Side-chain changes in a nanobody modelled against a Bifidobacterium DUF600 protein

The starting design was a 124-residue nanobody whose three binding loops, CDR1 to CDR3, lay across helices and an adjoining strand of a DUF600 family protein from Bifidobacterium. All structures and binding outcomes described here were computational predictions, and none was measured. Residues are numbered sequentially along each chain, rather than by an antibody scheme.

Target sequence: MNDIEMVQGIFPIIAQRLPKNWQRMVFRASYGEDAYSMEYYVRKSNGVFIQCFEMPGVKEDNLLSDFVTMDKMIEGYRRSLDKKDLWWRMTLAVNADGTFKVDYDYDQIEEADDTWEARYLK

Starting nanobody: DVQLVESGGGLVHPGGSLRLSCAASGRTSSIIEMGWFRQAPGKDREFVAAILRSLPYTYYADSVQGRFTISRDNDKNSVYLQMNSLKPEDTAVYYCAAAVRFIVSRRAGDWDYWGRGTQVTVSS

The predicted pose of the binder on its target:
């Protein structure tokens, strides 16, 4: 399995929750030895990003179930990687026009959330 | 702006049981997950158990699996730790923790809010 197949598995799960007229979605997953975490943000035409748990009309239990399901897909892909390709963080940005980008970070960095947000939440 | 208060600690003989409680107050609507850690004298704080607020999903440290059960009462913004078959090795200060984002983590540094702790002593 390549990373495009992994993205094709997880994006529909996210997309079903996105508000009508969403313009950009940015998803972040981080993996460590004893931990993983996930979150995403969505922006509409007003330019303001909303954190996934603050989306109107979306129930928390559905989002948590989505994340548990997406972990299985992402972890399945990560287990297939050679040591040199093993990333600790993945960022997926998808625009409403169908363009997308997947970025990986390979050296675990104690990076402040402000730096990541400045790069991606535009 | 989230406060966590533990209760239910005490002294118990090996093989006994205790039930810990943790009540959250303040900005509780932001809490996604609650859990328990413990710290014995001279040791690092270690993970015990965690539960998601809105999904029946729990995970445990290997050392307590099958003996401890975490549960929640969302109406009271509370979590509980039922501790059975207690051993002297379970002696520690038990800390309640909360997270305001989705994590699955046994690392104390990933948790956002902490209580002051409650002492559990299992006398040998």
């Amino acid at each position: 399995m390549n990373d495009i197949e992994m993205v094709q598995g997880i994006f529909p799960i996210i997309a079903q929750r996105l508000p009508k007229n969403w313009q950009r979605m940015v998803f972040r997953a981080s993996y460590g030895e004893d931990a993983y975490s996930m979150e995403y943000y969505v922006r509409k035409s007003n330019g303001v990003f909303i954190q996934c748990f603050e989306m109107p009309g979306v129930k928390e239990d559905n989002l948590l179930s989505d994340f548990v399901t997406m972990d299985k897909m992402i972890e399945g892909y990560r287990r297939s990687l050679d040591k040199k390709d093993l990333w600790w963080r993945m960022t997926l940005a998808v625009n409403a026009d169908g363009t997308f980008k997947v970025d990986y970070d390979y050296d675990q960095i104690e990076e402040a959330d402000d730096t990541w947000e400045a790069r991606y939440l535009k | 702006d989230v406060q966590l208060v533990e209760s239910g600690g005490g002294l118990v003989h090996p093989g006994g049981s205790l039930r810990l409680s943790c009540a959250a107050s303040g900005r509780t609507s932001s809490i996604i997950e609650m859990g328990w850690f413990r710290q014995a004298p001279g040791k690092d704080r270690e993970f015990v158990a965690a539960i998601l607020r809105s999904l029946p999903y729990t995970y445990y440290a290997d050392s307590v699996q099958g003996r401890f059960t975490i549960s929640r009462d969302n109406d009271k913004n509370s979590v509980y730790l039922q501790m059975n078959s207690l051993k002297p090795e379970d002696t520690a200060v038990y800390y309640c923790a909360a997270a305001v984002r989705f994590i699955v983590s046994r690392r104390a540094g990933d948790w956002d809010y902490w209580g002051r702790g409650t002492q559990v002593t299992v006398s040998s």

On the helical side, the nanobody's Ile32 in CDR1 rested against the target's Phe53, Glu60 and Leu64. From CDR2, Leu52 and Leu55 also met Leu64, Tyr57 covered Val68, and Arg53 and Ser54 engaged Glu60 through a salt bridge and a hydrogen bond. In CDR3, Phe102 lay among the target's Tyr36, Leu64, Phe67 and Val68. Further along that loop, Ser105 touched Ala35, while Val104 and Arg106 formed main-chain hydrogen bonds with the target's Tyr36 and Asp34. Each step altered the incumbent, meaning the best design so far, and was judged against it.

The first step, L52A, was predicted to impair binding severely. The nanobody's Leu52 had packed against the target's Leu64, and with alanine there the complex could not be modelled reliably. A methyl group probably fell short of this hydrophobic surface, leaving it poorly covered.

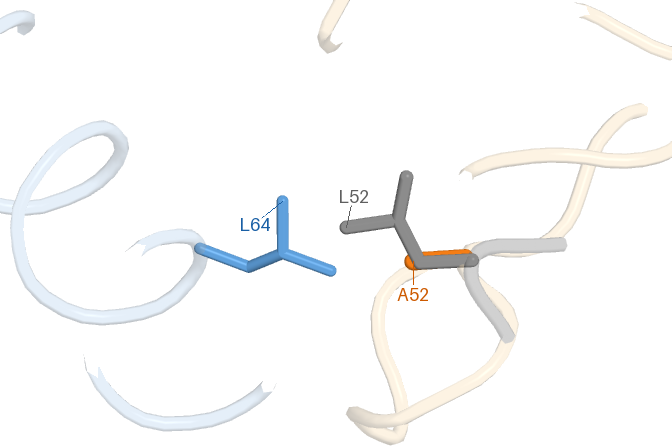
L52A beside the target's Leu64, with the old side chain in gray, the new one in orange and target residues in blue. Throughout, dashed lines are the polar contacts of just the one model drawn; the text counts only contacts that most of the models share.

R53I+Y57N+I103A+R107A came out far behind in the prediction, and no dependable pose emerged. The changes removed the charge that paired with the target's Glu60 and the ring that covered its Val68, and shortened two CDR3 side chains that only brushed the strand. The contribution of each could not be separated.

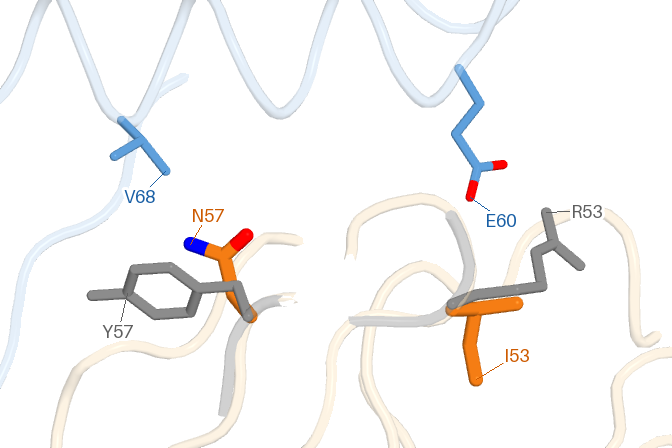
Y57N and R53I, overlaid on the incumbent's pose, with the target's Glu60 and Val68.

I31P+V104F+S105T+D110P was much inferior by the score, again with an uncertain pose. The nanobody's Val104 and Ser105 had followed the target's strand at Tyr36 and Ala35, whereas Ile31 and Asp110 had little or no contact. Extra bulk along the strand could have disturbed the pairing, but so could two prolines constraining the loops.

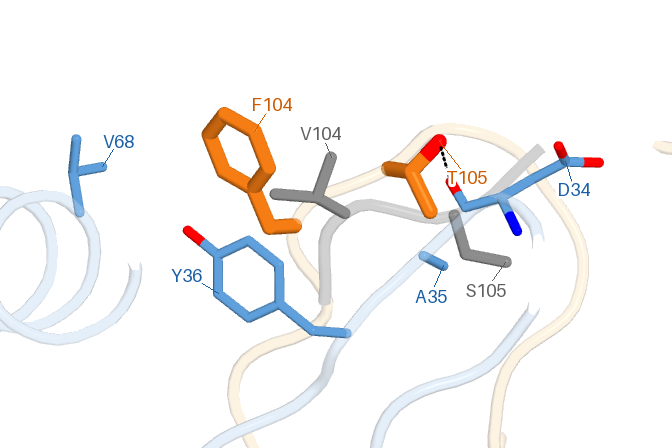
V104F and S105T with the target's Asp34, Ala35, Tyr36 and Val68.

A99V was predicted to improve binding and became the incumbent. Neither alanine nor valine at this early CDR3 position touched the target consistently, so contacts did not explain the gain. The branched side chain may have helped to support the loop from within.

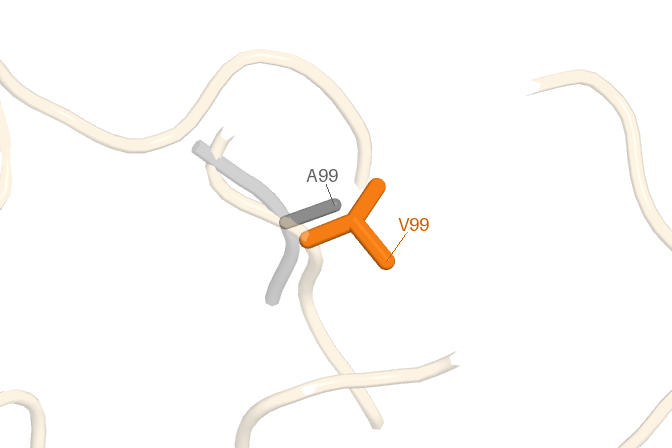
A99V in CDR3, with no target residue near enough to be drawn.

L55I+V100T came out far ahead in the prediction, and both changes were carried forward. The nanobody's Leu55 had packed against the target's Leu64 and Ser65, while Ile55 kept Leu64 and exchanged Ser65 for Asp61. Isoleucine branches closer to the backbone and may have fitted this face of the helix more closely. Position 100 made no persistent contact before or after, although an indirect contribution from threonine could not be excluded.

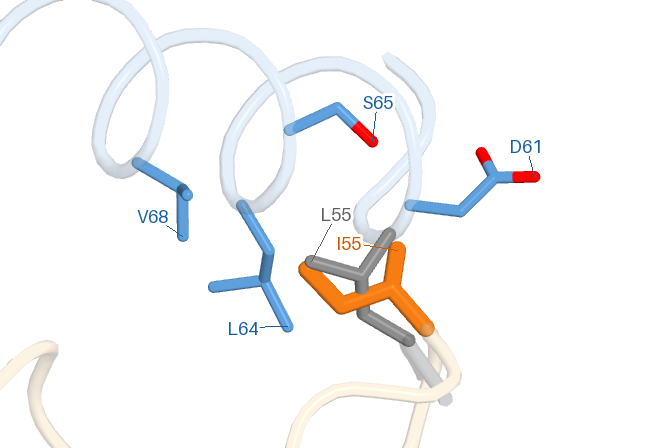
L55I with the target's Asp61, Leu64, Ser65 and Val68.

P56D was predicted to be neutral and was not retained. Neither residue at this CDR2 position engaged the target, which may explain why exchanging a rigid ring for a negative charge mattered so little.

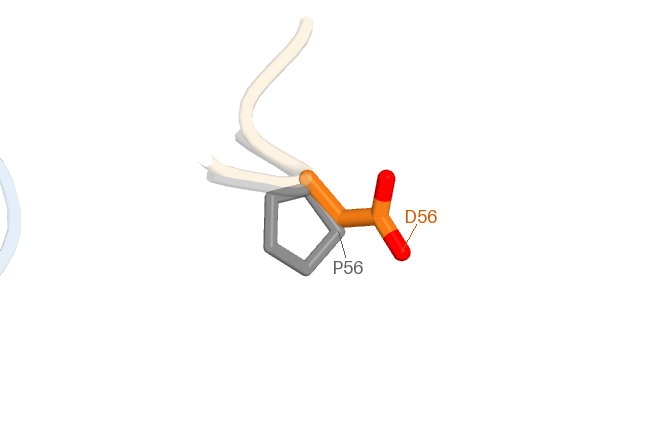
P56D in CDR2, with no target residue within drawing range.

D110M was inferior by the score. The nanobody's Asp110 had grazed the target's Ala35, and methionine grazed Ser37 instead. Such faint contacts hardly accounted for the decline; the aspartate may have mattered more to the shape of CDR3 than to the interface itself.

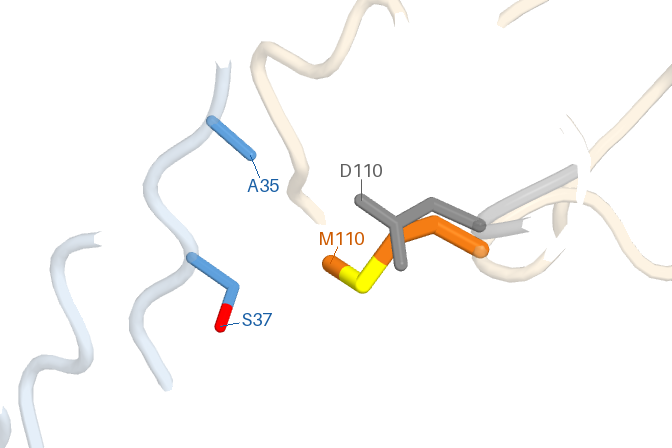
D110M with the target's Ala35 and Ser37.

Y57H+F102Y was predicted to be strongly deleterious. His57 still lay against the target's Val68. The incumbent's Phe102 by then reached Met38 and Phe53 of the target as well as its original partners. Tyrosine kept these contacts except Val68, and added a hydrogen bond to Tyr36 and a main-chain bond with Met38, so more hydrogen bonds did not mean better predicted binding. A hydroxyl may have been costly in this largely nonpolar pocket, though the smaller, more polar histidine could also have been responsible.

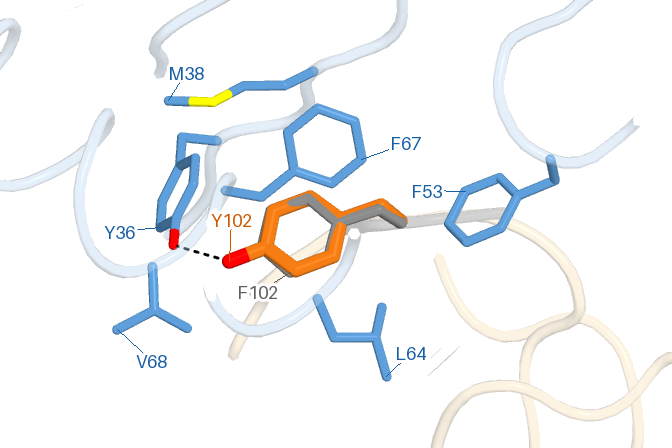
F102Y among the target's Tyr36, Met38, Phe53, Leu64, Phe67 and Val68.

S30R+E33G+V104I+A108P was superior by the score, and all four changes passed into the incumbent. Only position 104 met the target, where isoleucine preserved valine's packing and main-chain hydrogen bond with Tyr36. Both residues are branched at the beta carbon, which suits an extended strand. The CDR1 changes also made the nanobody more positive opposite an acidic target surface, and proline may have stiffened CDR3, but no single change could be credited.

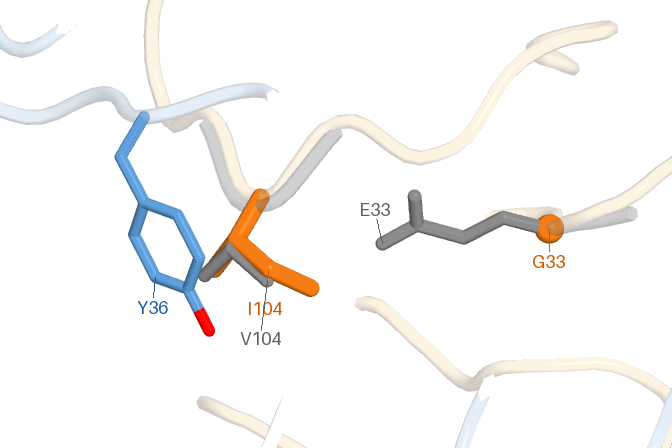
V104I and E33G, shown with the target's Tyr36.

With F102L+R107V, the design fell far behind in the prediction and had no trustworthy pose. In the incumbent, Phe102 joined the target's strand to its helices and now made a main-chain hydrogen bond with Met38, while Arg107 only skimmed Glu33, Asp34, Ala35 and Glu110. Leucine probably filled the pocket less well than a flat aromatic ring, although a positive charge near acidic residues was lost too.

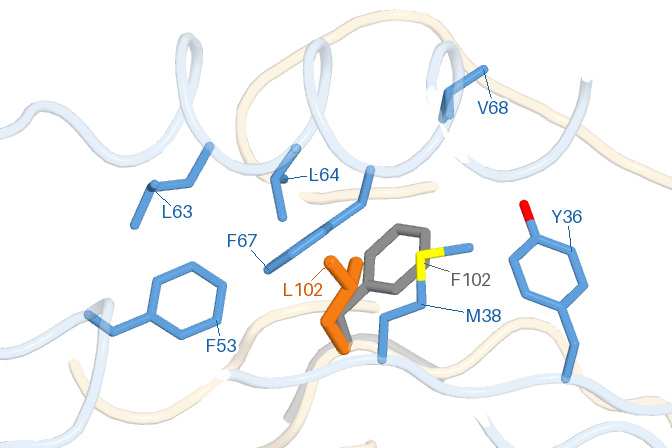
F102L, overlaid on the incumbent's pose, with the target's Tyr36, Met38, Phe53, Leu63, Leu64, Phe67 and Val68.

I31Y+Y57N+I104K+R107S was predicted to impair binding greatly. Lys104 kept its hold on the target's Tyr36 and gained a salt bridge to Asp34, but Asn57 scarcely reached Val68, Ser107 lost touch with the target, and position 31 remained marginal. Elsewhere, the nanobody's Ile32 and Leu52 lost their packing on Glu60 and Leu64, respectively. Phe102 gave up its bond with Met38 and met Ser37, Ile103 bonded to the main chain of Tyr36, and Arg101 approached the target's like-charged Arg28. The interface appeared to have shifted, at a cost the new salt bridge did not repay.

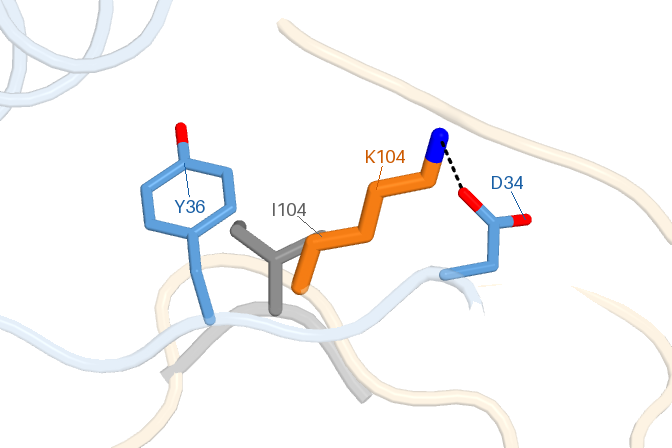
I104K with the target's Asp34 and Tyr36.

L52Y proved far inferior by the score, even though tyrosine still packed against the target's Leu64. Together with the earlier alanine, this suggested that the position needed a close fit: a small side chain may have left a gap, and a large ring may have crowded its neighbours.

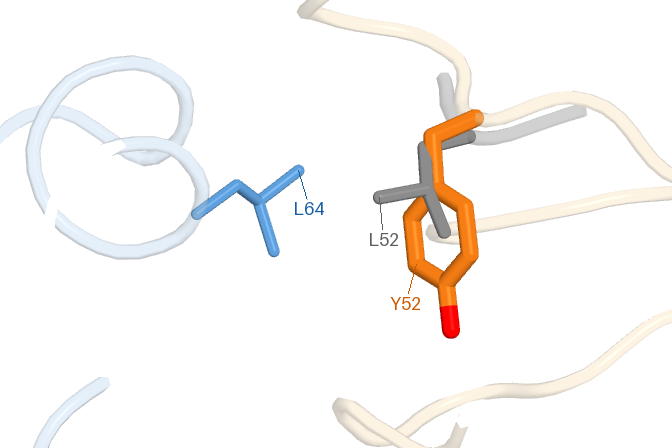
L52Y next to the target's Leu64.

For F102L+I103R, the predicted effect was severely deleterious, and the nanobody could not be placed with confidence. Ile103, which had packed against the target's Ser37, became long and charged as the adjacent aromatic ring was removed. Two unfavorable variants now shared Leu102, which implicated it without isolating it.

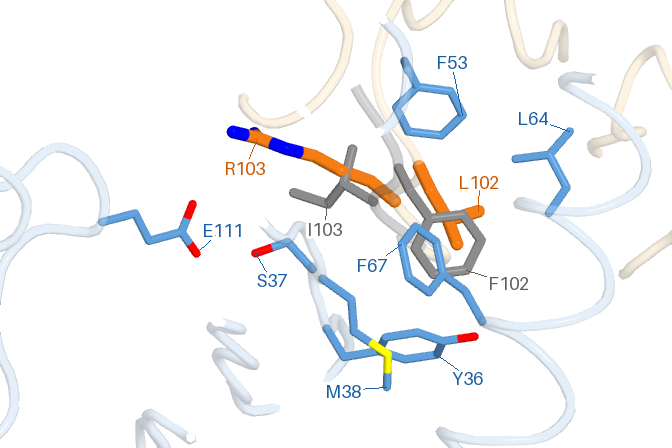
F102L and I103R with the target's Tyr36, Ser37, Met38, Phe53, Leu64, Phe67 and Glu111.

S54K+R101S+F102M+I103Y also came out far behind in the prediction, without a reliable pose. The nanobody's Ser54 had fitted against the target's Glu60 and Asp61, hydrogen bonding to the former, and lysine may have been too long there despite its complementary charge. Flexible methionine replaced the pocket-filling ring, and both of its neighbours near the target's Ser37 changed, so several explanations remained open.

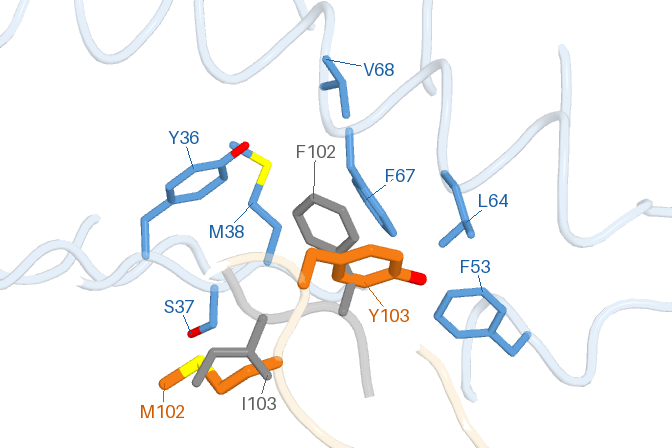
F102M and I103Y, overlaid on the incumbent's pose, with the target's Tyr36, Ser37, Met38, Phe53, Leu64, Phe67 and Val68.

R53H left predicted binding essentially unchanged, and arginine was kept. The salt bridge to the target's Glu60 became a hydrogen bond, while the nanobody's Ser54 gained a bond to the backbone of Asp61 and Arg107 settled against Asp34. A polar partner for Glu60 seemed sufficient, even without a full charge.

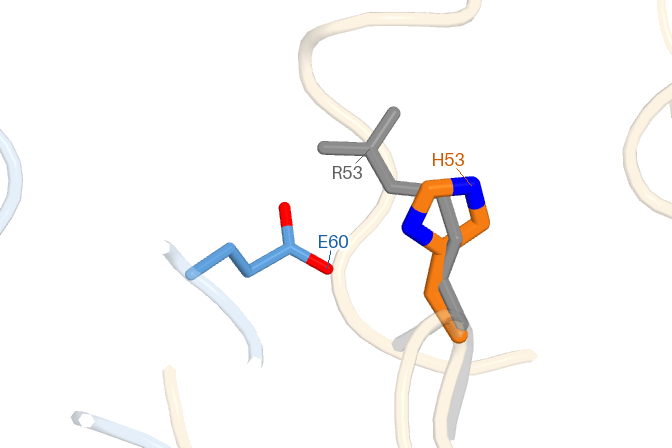
R53H facing the target's Glu60.

I32W+I104M+R106Y+D110W was predicted to be highly deleterious and yielded no credible pose. Tryptophan may have been too large for the space that Ile32 occupied against the target's Phe53, Glu60 and Leu64. The other changes replaced both residues that paired with the main chain at Tyr36 and Asp34, along with the peripheral Asp110, and any of them could have contributed.

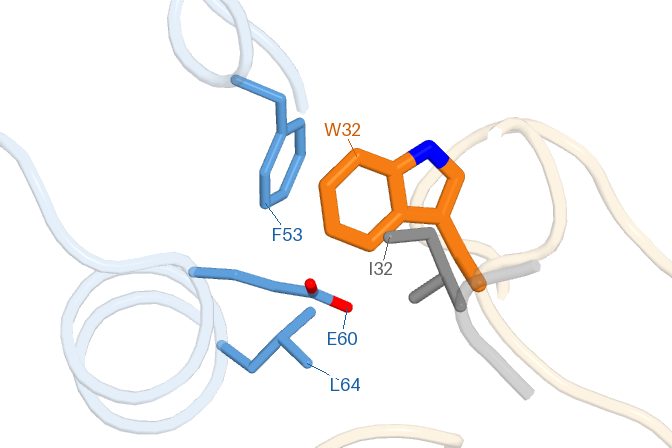
I32W with the target's Phe53, Glu60 and Leu64.

The best design overall carried S30R+E33G+L55I+A99V+V100T+V104I+A108P. It had a confidently modelled interface and was predicted to bind far better than the starting nanobody.

Final nanobody: DVQLVESGGGLVHPGGSLRLSCAASGRTSRIIGMGWFRQAPGKDREFVAAILRSIPYTYYADSVQGRFTISRDNDKNSVYLQMNSLKPEDTAVYYCAAVTRFIISRRPGDWDYWGRGTQVTVSS

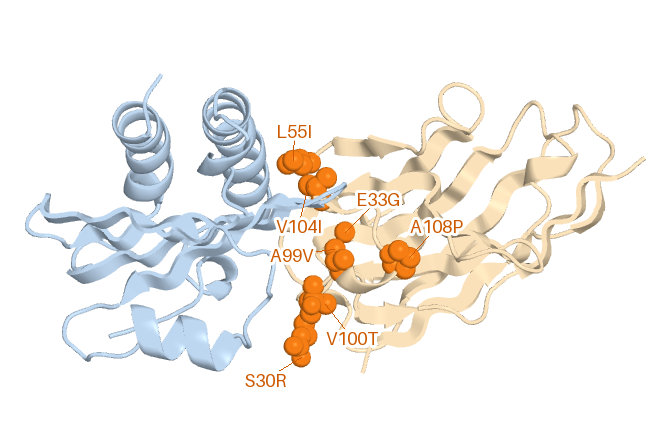
The final complex, with the target in pale blue, the nanobody in pale orange and side chains that differ from the start as orange spheres.

Taken together, the predictions favored closely fitted hydrophobic side chains around the target's Leu64: leucine at nanobody position 52 and isoleucine at 32 and 55, with tyrosine at 57 covering Val68. They favored phenylalanine at 102, in the pocket between strand and helices, although every replacement there came with other changes. The target's Glu60 was served by arginine or histidine at 53 and a small hydrogen-bonding serine at 54. Along the target's strand, the preferred CDR3 kept main-chain bonds from positions 102, 104 and 106 to Met38, Tyr36 and Asp34, with branched hydrophobic residues at 103 and 104, and it benefited from valine at 99, away from the interface. The predictions argued against shrinking or enlarging Leu52, against methionine in place of Asp110 and, less directly, against trading hydrophobic fit for added bulk or new polar contacts.